Mutating a minibinder against a NUDIX domain protein

The starting design is a 68-residue minibinder, two helices joined by a short loop, that lies across the strands and loops of a NUDIX domain-containing protein from Actinomycetes. None of these binders has been made or tested, and every structure and binding effect is a prediction.

Target: MDPRPTPTPPGSPRVGNASVLLHNDAGAYLLHLRDNLPGIWEPGSWSLPGGGREPGDRSLTETARRELREETGLDLPGLEPFTVETATGTDGSPVLIQIFTARWNGDPATLHLTEGVLLHWFRPEVMPRLRLSPSTLELVHRHAGLPLPTAWPTRPGGQGPA

Starting binder: SEEEKILAKYDKRAQKFLLPLRKKGGKLLDELEGSEEMDKVNDNASKKKNKFMKKLNAKKDKELAKLQ

Backbone model:
């Protein structure tokens, strides 16, 4: 399933997407390497597991649980709301994403990944060298209690922030 | 249902290819952590997945179309 953010309608923005900051006891965060396909959101970027709200999701928590299950095979209790972020959809319109946090200490190499290319634990100090979806590094720093960098290096061959 | 059987068959075939790809990719990322070469691991894994899944999905779509 494509974790593309759902565009926000004009004049009445609402949260239509959910993502999970999944972290472990070693201080690393689980990132998902998105498929490198034309026309999808942030192709070939590392991002948080997540996606758009679908019919049948009765809440954004349910969206987050469904997307986490579909993209990682995990069904975790204790998804906690963290913040709402703005991203740019594939059509250039603003989209709103509810970010949840959760803790997991397992090995992503054992998971049934149905979407995306790779799942991997990254410590925050490695992330500036990655091609990241927008806001991912900031969100990790905010959750980890780290200062935001004053300048971010331009990533080779990657797509910049939307 | 017959549709569910087809979907399960192709999911199993996908995972048989993708799990070793992901394990190798994760090992290389651990070895290359902090280097510019990580982008090459990502690009290579993406290309291999795209090539394999394009062929596999074409076969799956043909089987599903026969149910209509």

On the binder's first helix, Asp11, Gln15 and Arg22 hold the target loop at His112 and Leu113, while Leu29 and Asp30 meet the target strands around Trp46 and His120. The backbone of binder Gly34, in the connecting loop, hydrogen-bonds to target Arg129. The second helix sets Met38 against target Leu130, Asn42 against target Leu33 and Trp46, and Lys49 in a salt bridge with target Asp35. Each mutant alters the incumbent, the best binder so far.

1. What happens if we change Asn57 to Glu, late in the second helix? The mutation is predicted to be neutral. Neither side chain keeps a contact with the target, so the new charge has no evident partner. The starting design stays.

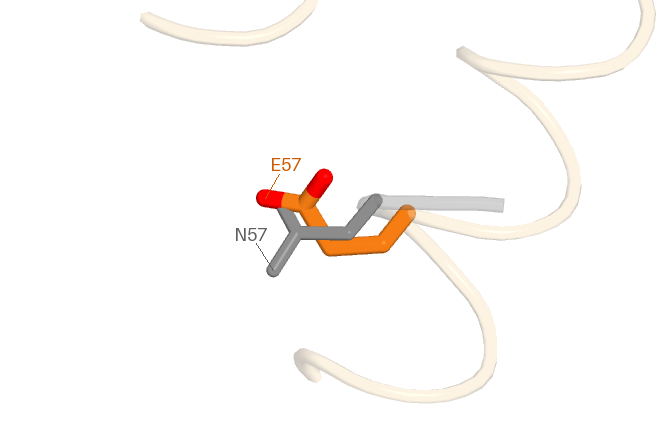
Asn57 to Glu, with the old side chain gray and the new one orange; target residues, blue in close-ups, are too distant to appear here. The close-ups each come from a single predicted structure, whose polar contacts are dashed; some don't hold up in repeat predictions, and the text doesn't count them.

2. What about Glu36 to Tyr, near the start of the second helix? Predicted affinity is about the same. The ring rests on target Arg129, where glutamate has no lasting contact, but binder Gln15 loses its hydrogen bond to target His112. The mutation is not kept.

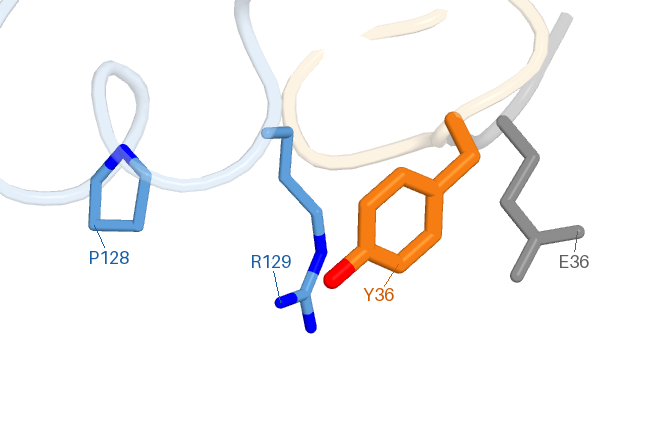
Glu36 to Tyr, beside target Pro128 and Arg129.

3. How does Leu19 to Lys fare in the first helix? It is predicted to be beneficial, and this mutant becomes the incumbent. Both side chains only graze the target near Leu111, so their own contacts explain little. The benefit may be indirect, since binder Arg22 gains hydrogen bonds to the backbone of target Gly116 and Val117, although Gln15 gives up its bond to target His112.

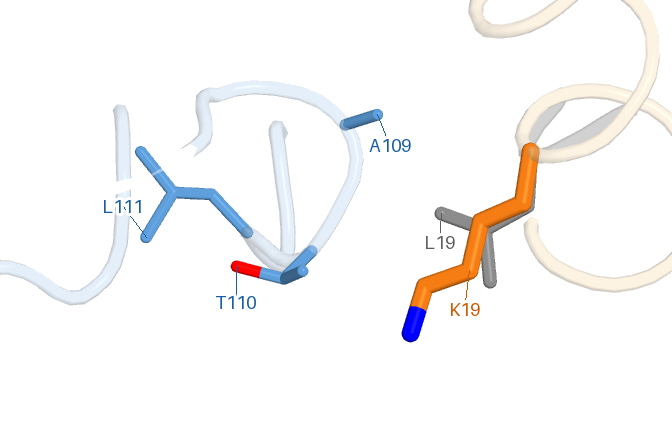
Leu19 to Lys, near target Ala109, Thr110 and Leu111.

4. One turn earlier, what does Gln15 to His do? The predicted effect is neutral. Histidine still leans on target His112 but lacks glutamine's hydrogen bond to the backbone of target Leu113. Elsewhere, binder Asp11 loses a hydrogen bond and Asn50 gains one. Gln15 stays.

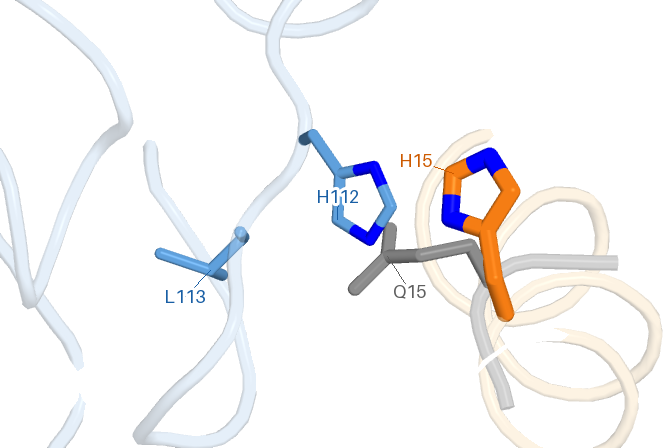
Gln15 to His, with target His112 and Leu113.

5. What follows from Asn42 to Ser in the second helix? Predicted affinity increases, and serine is carried forward. Asparagine lies against target Leu33 and Trp46, whereas serine hydrogen-bonds to that tryptophan. Binder Ala45 also meets target Leu118, and Asn50 bonds to the backbone of target Asn36, though Asp11 releases target His112. Perhaps this largely nonpolar patch accommodates a small hydroxyl more easily than an amide with no partner on the target.

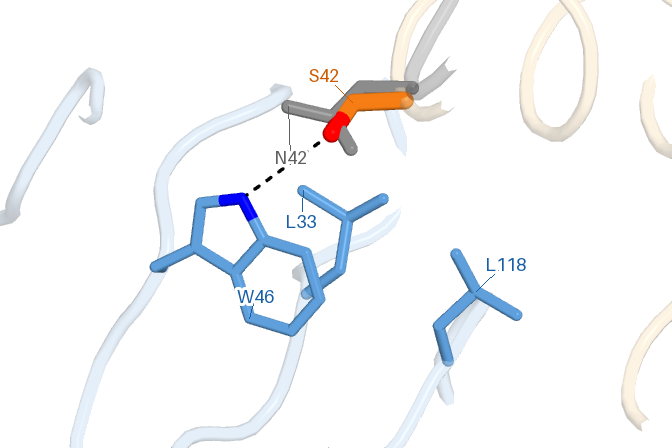
Asn42 to Ser, with target Leu33, Trp46 and Leu118.

6. What if we combine Gly26 to His in the first helix with Ser46 to Tyr and Asn50 to Thr in the second? This mutant is predicted to bind far more weakly and is dropped. Gly26 and Ser46 only skim the target. Their replacements press into it, histidine hydrogen-bonding to target His120 and tyrosine to target Asn36 and Arg131. Meanwhile, Thr50 loses the bond to target Asn36, and binder Ala45 leaves target Leu118. The added bulk may disturb how the helices sit, but no single mutation can be blamed.

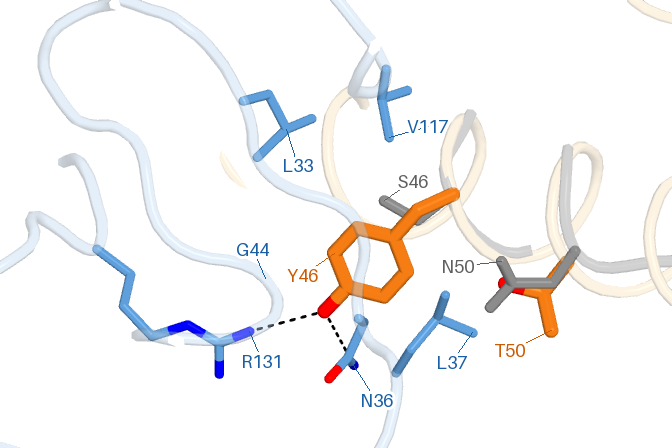
Ser46 to Tyr and Asn50 to Thr, among target Leu33, Asn36, Leu37, Val117 and Arg131.

7. And Ser46 to Ala on its own? It is predicted to be neutral. The methyl group settles on target Val117 and binder Asp11 regains target His112, while Ala45 and Asn50 lose their contacts. These shifts may cancel, and the incumbent stands.

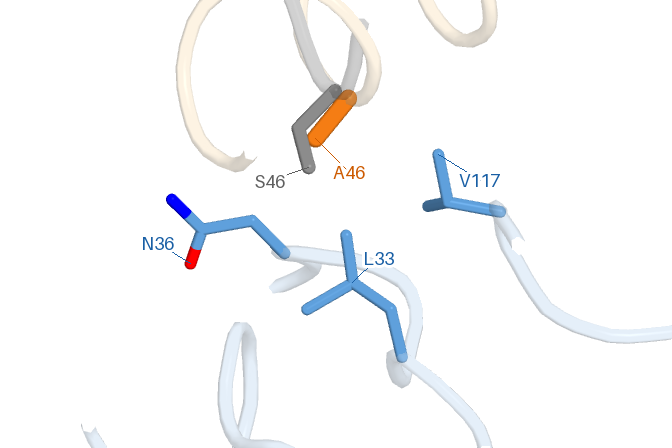
Ser46 to Ala, with target Leu33, Asn36 and Val117.

8. What comes of Gly25 to Thr in the first helix, Glu33 to Ala in the loop and Glu36 to Trp just beyond it? The mutant is predicted to bind more tightly, so all three enter the incumbent. Threonine rests on target Leu118, which glycine hardly reaches. Tryptophan covers target Arg129 and Ala162, while alanine gives up most of the contact with target Val126. Binder Asp39 also gains a hydrogen bond to the backbone of target Arg131. Better packing is a plausible cause, though this mutant cannot tell us which mutation matters.

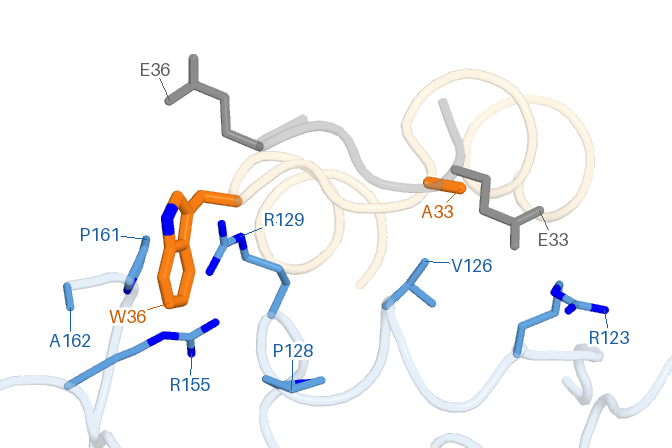
Glu36 to Trp and Glu33 to Ala, near target Arg123, Val126, Arg129 and Ala162.

9. How does the second helix respond to Ser42 to Trp? Predicted affinity hardly moves, and serine stays. Tryptophan gives up the hydrogen bond to target Trp46 but keeps the packing there and reaches target Leu130, which binder Met38 now leaves. The larger nonpolar surface may make up for the missing bond.

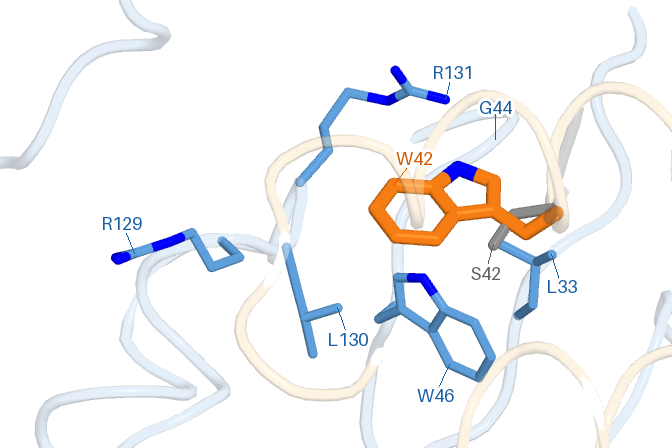
Ser42 to Trp, among target Leu33, Trp46 and Leu130.

10. What should we expect from Leu29 to Gln, Ala33 to Leu and Ala45 to Ile, spanning both helices and the loop? Predicted affinity decreases, and the incumbent remains. The new leucine meets target Phe122 and Val126, and the isoleucine meets target Val117. However, binder positions 29 and 42 both stop packing against target Trp46, and Thr25 slips off target Leu118. A polar amide in place of leucine beside an aromatic ring is a reasonable suspect, though it is not tested alone.

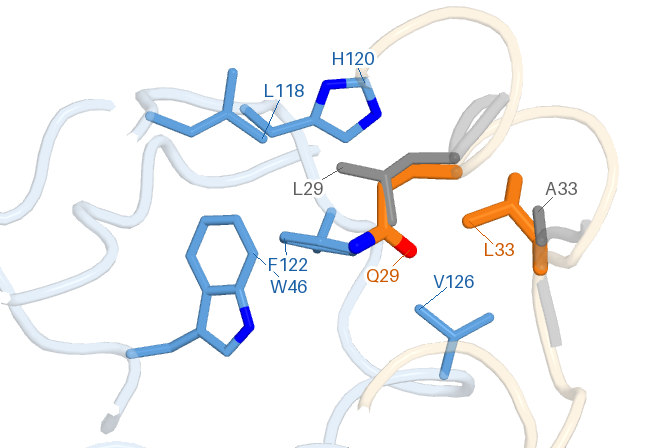
Leu29 to Gln and Ala33 to Leu, with target Trp46, His120, Phe122 and Val126.

11. Does Asp43 to Glu, in the second helix, make a difference? The mutation is predicted to be neutral and is left behind. The longer side chain loses the salt bridge to target Arg131, which suggests that this pairing contributes little by itself.

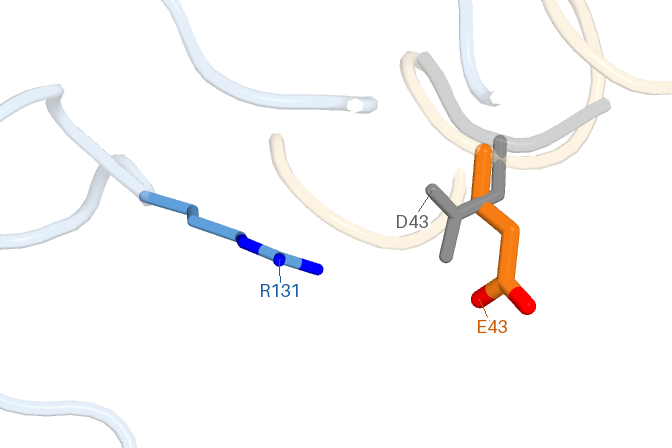
Asp43 to Glu, beside target Arg131.

12. What is the effect of Trp36 to Asp? Predicted binding is essentially unchanged. Aspartate only brushes target Arg129, and the packing against that residue and target Ala162 is gone. Tryptophan stays, but its broad contact appears dispensable.

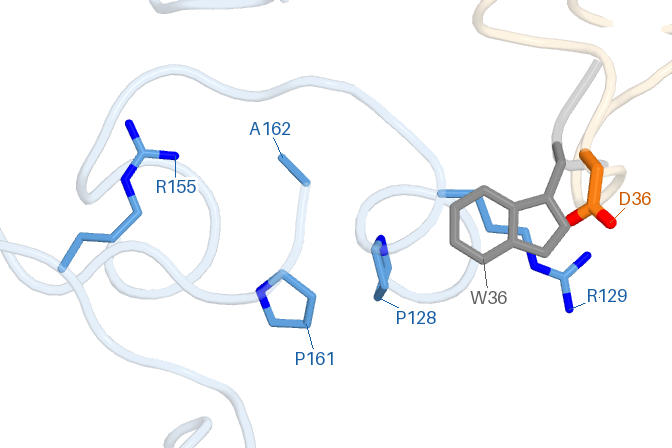
Trp36 to Asp, near target Pro128, Arg129 and Ala162.

13. Where do Asp11 to Thr and Gln15 to Glu in the first helix, plus Asp39 to Glu in the second, leave us? Together they are predicted to be neutral, and none is kept. Thr11 loses the hydrogen bond to target His112, while Glu15 makes one there in place of its bond to target Leu113. Glu39 swaps a bond to the backbone of target Arg131 for a salt bridge with it. These polar exchanges may roughly balance.

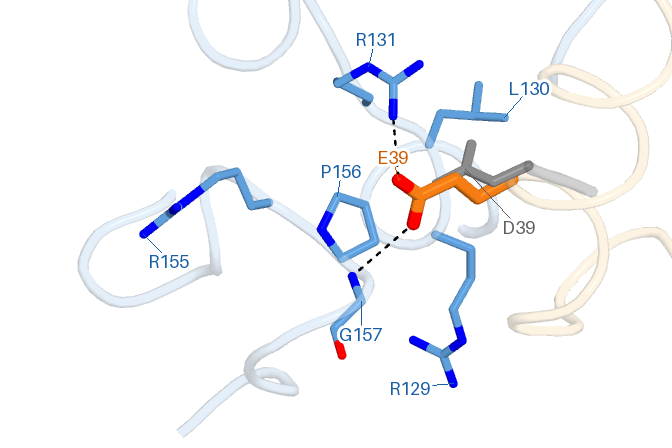
Asp39 to Glu, with target Arg129, Leu130 and Arg131.

14. How about Gln15 to Val in the first helix, with Ser42 to Leu and Asn50 to Glu in the second? The combination is predicted to be deleterious and is set aside. All three new side chains touch the target, but the old hydrogen bonds to target Leu113, Trp46 and Asn36, respectively, disappear. Binder Asp39 and Asp43 also let go of target Arg131. Losing several polar contacts together may cost what losing one does not.

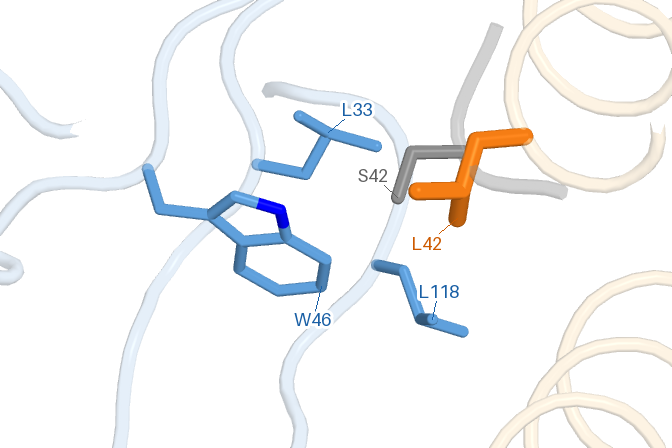
Ser42 to Leu, with target Leu33, Trp46 and Leu118.

15. What happens with Trp36 to Gly, which removes the side chain altogether? The prediction is neutral, and the incumbent is unchanged. Like aspartate, glycine forfeits the packing against target Arg129 and Ala162. The gain in the eighth mutant therefore probably owes more to Thr25, Ala33 or both than to tryptophan.

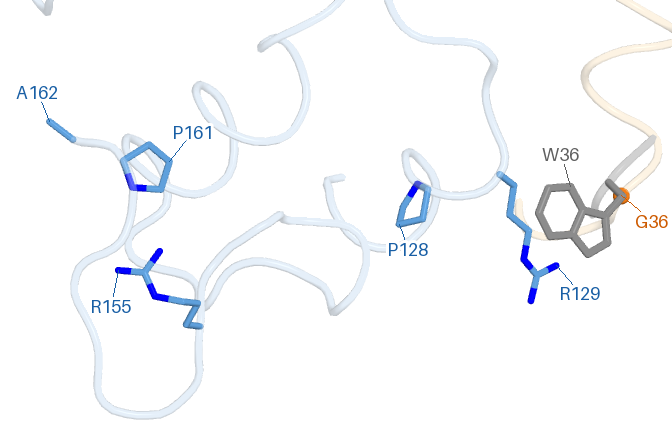
Trp36 to Gly, near target Pro128, Arg129 and Ala162.

16. What do Gln15 to Glu and Leu29 to Val in the first helix do alongside Asp43 to Glu in the second? This mutant is predicted to bind more weakly and is not kept. Glu15 scarcely reaches target His112, and Glu43 loses target Arg131. The shorter Val29 touches target His120 and Phe122 but leaves Trp46, against which binder Ser42 also stops packing. Both glutamates have appeared in neutral mutants, so suspicion falls on valine, though a combined effect remains possible.

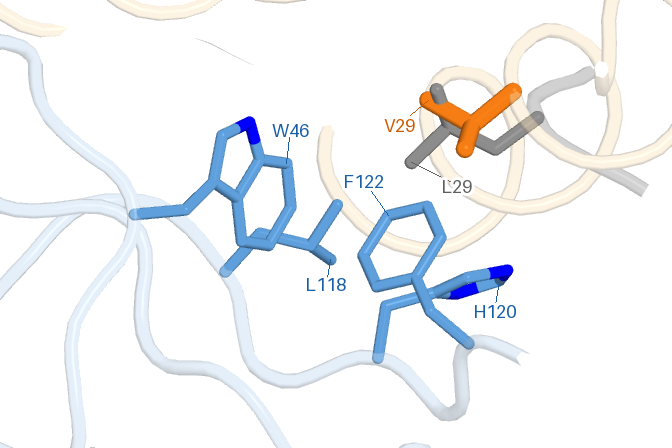
Leu29 to Val, among target Trp46, Leu118, His120 and Phe122.

17. In and beside the loop, what results from Ala33 to Ile, Gly34 to Met and Trp36 to Gln? Predicted affinity decreases sharply, and the incumbent holds. Isoleucine gains packing against target Val126, but Met34 loses the backbone hydrogen bond to target Arg129, and Gln36 finds no stable partner. Further along, binder Asp39 loses its bond to target Arg131, and Ser42 parts from target Trp46. Position 36 has been tolerant, so the loop mutations are the likelier cause. Glycine may allow a turn that methionine resists, although no mutant isolates this.

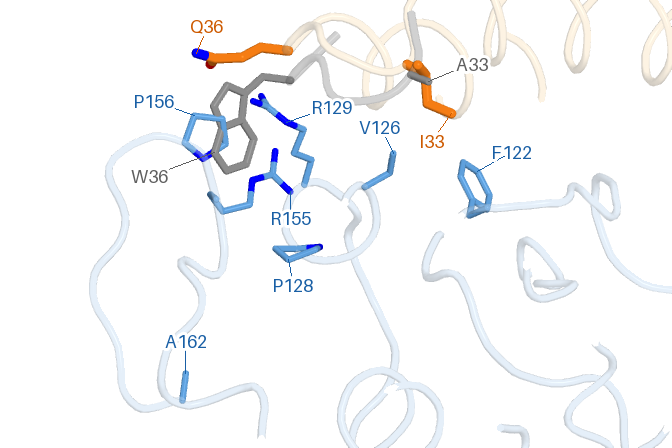
Trp36 to Gln and Ala33 to Ile, near target Phe122, Val126, Arg129 and Ala162.

The best design overall is the eighth mutant, which is predicted to bind far more tightly than the start. It carries Leu19 to Lys, Gly25 to Thr, Glu33 to Ala, Glu36 to Trp and Asn42 to Ser.

Final binder: SEEEKILAKYDKRAQKFLKPLRKKTGKLLDELAGSWEMDKVSDNASKKKNKFMKKLNAKKDKELAKLQ

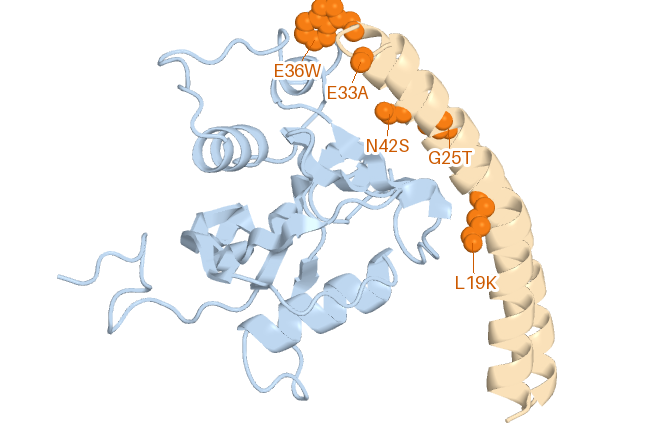
The final complex, with the target pale blue, the binder pale orange and the side chains that differ from the start as orange spheres.

So what does this target want from a binder? The predictions favor close packing over its strands, with leucine at binder position 29 against target Trp46 and His120, and Thr25 against target Leu118. At position 42 they favor serine over asparagine beside target Trp46, with tryptophan doing about as well as serine.

Around that center, the favored design hydrogen-bonds to the target's backbone through Gln15, Arg22, Asp39, Lys49 and Asn50, though Arg22 and Lys49 are never varied. It has lysine in place of leucine at the edge, at position 19, and a loop with small residues, Ala33 and Gly34. Binder position 36 accepts very different side chains, and positions 43 and 57 each tolerate glutamate.

The changes to avoid are all inferred from combined mutations: a shorter or polar residue at binder position 29, bulk at 26 and 46, larger residues in the loop at the expense of Gly34, and the removal of several hydrogen bonds at once. In these predictions, an added contact is seldom worth disturbing those already in place.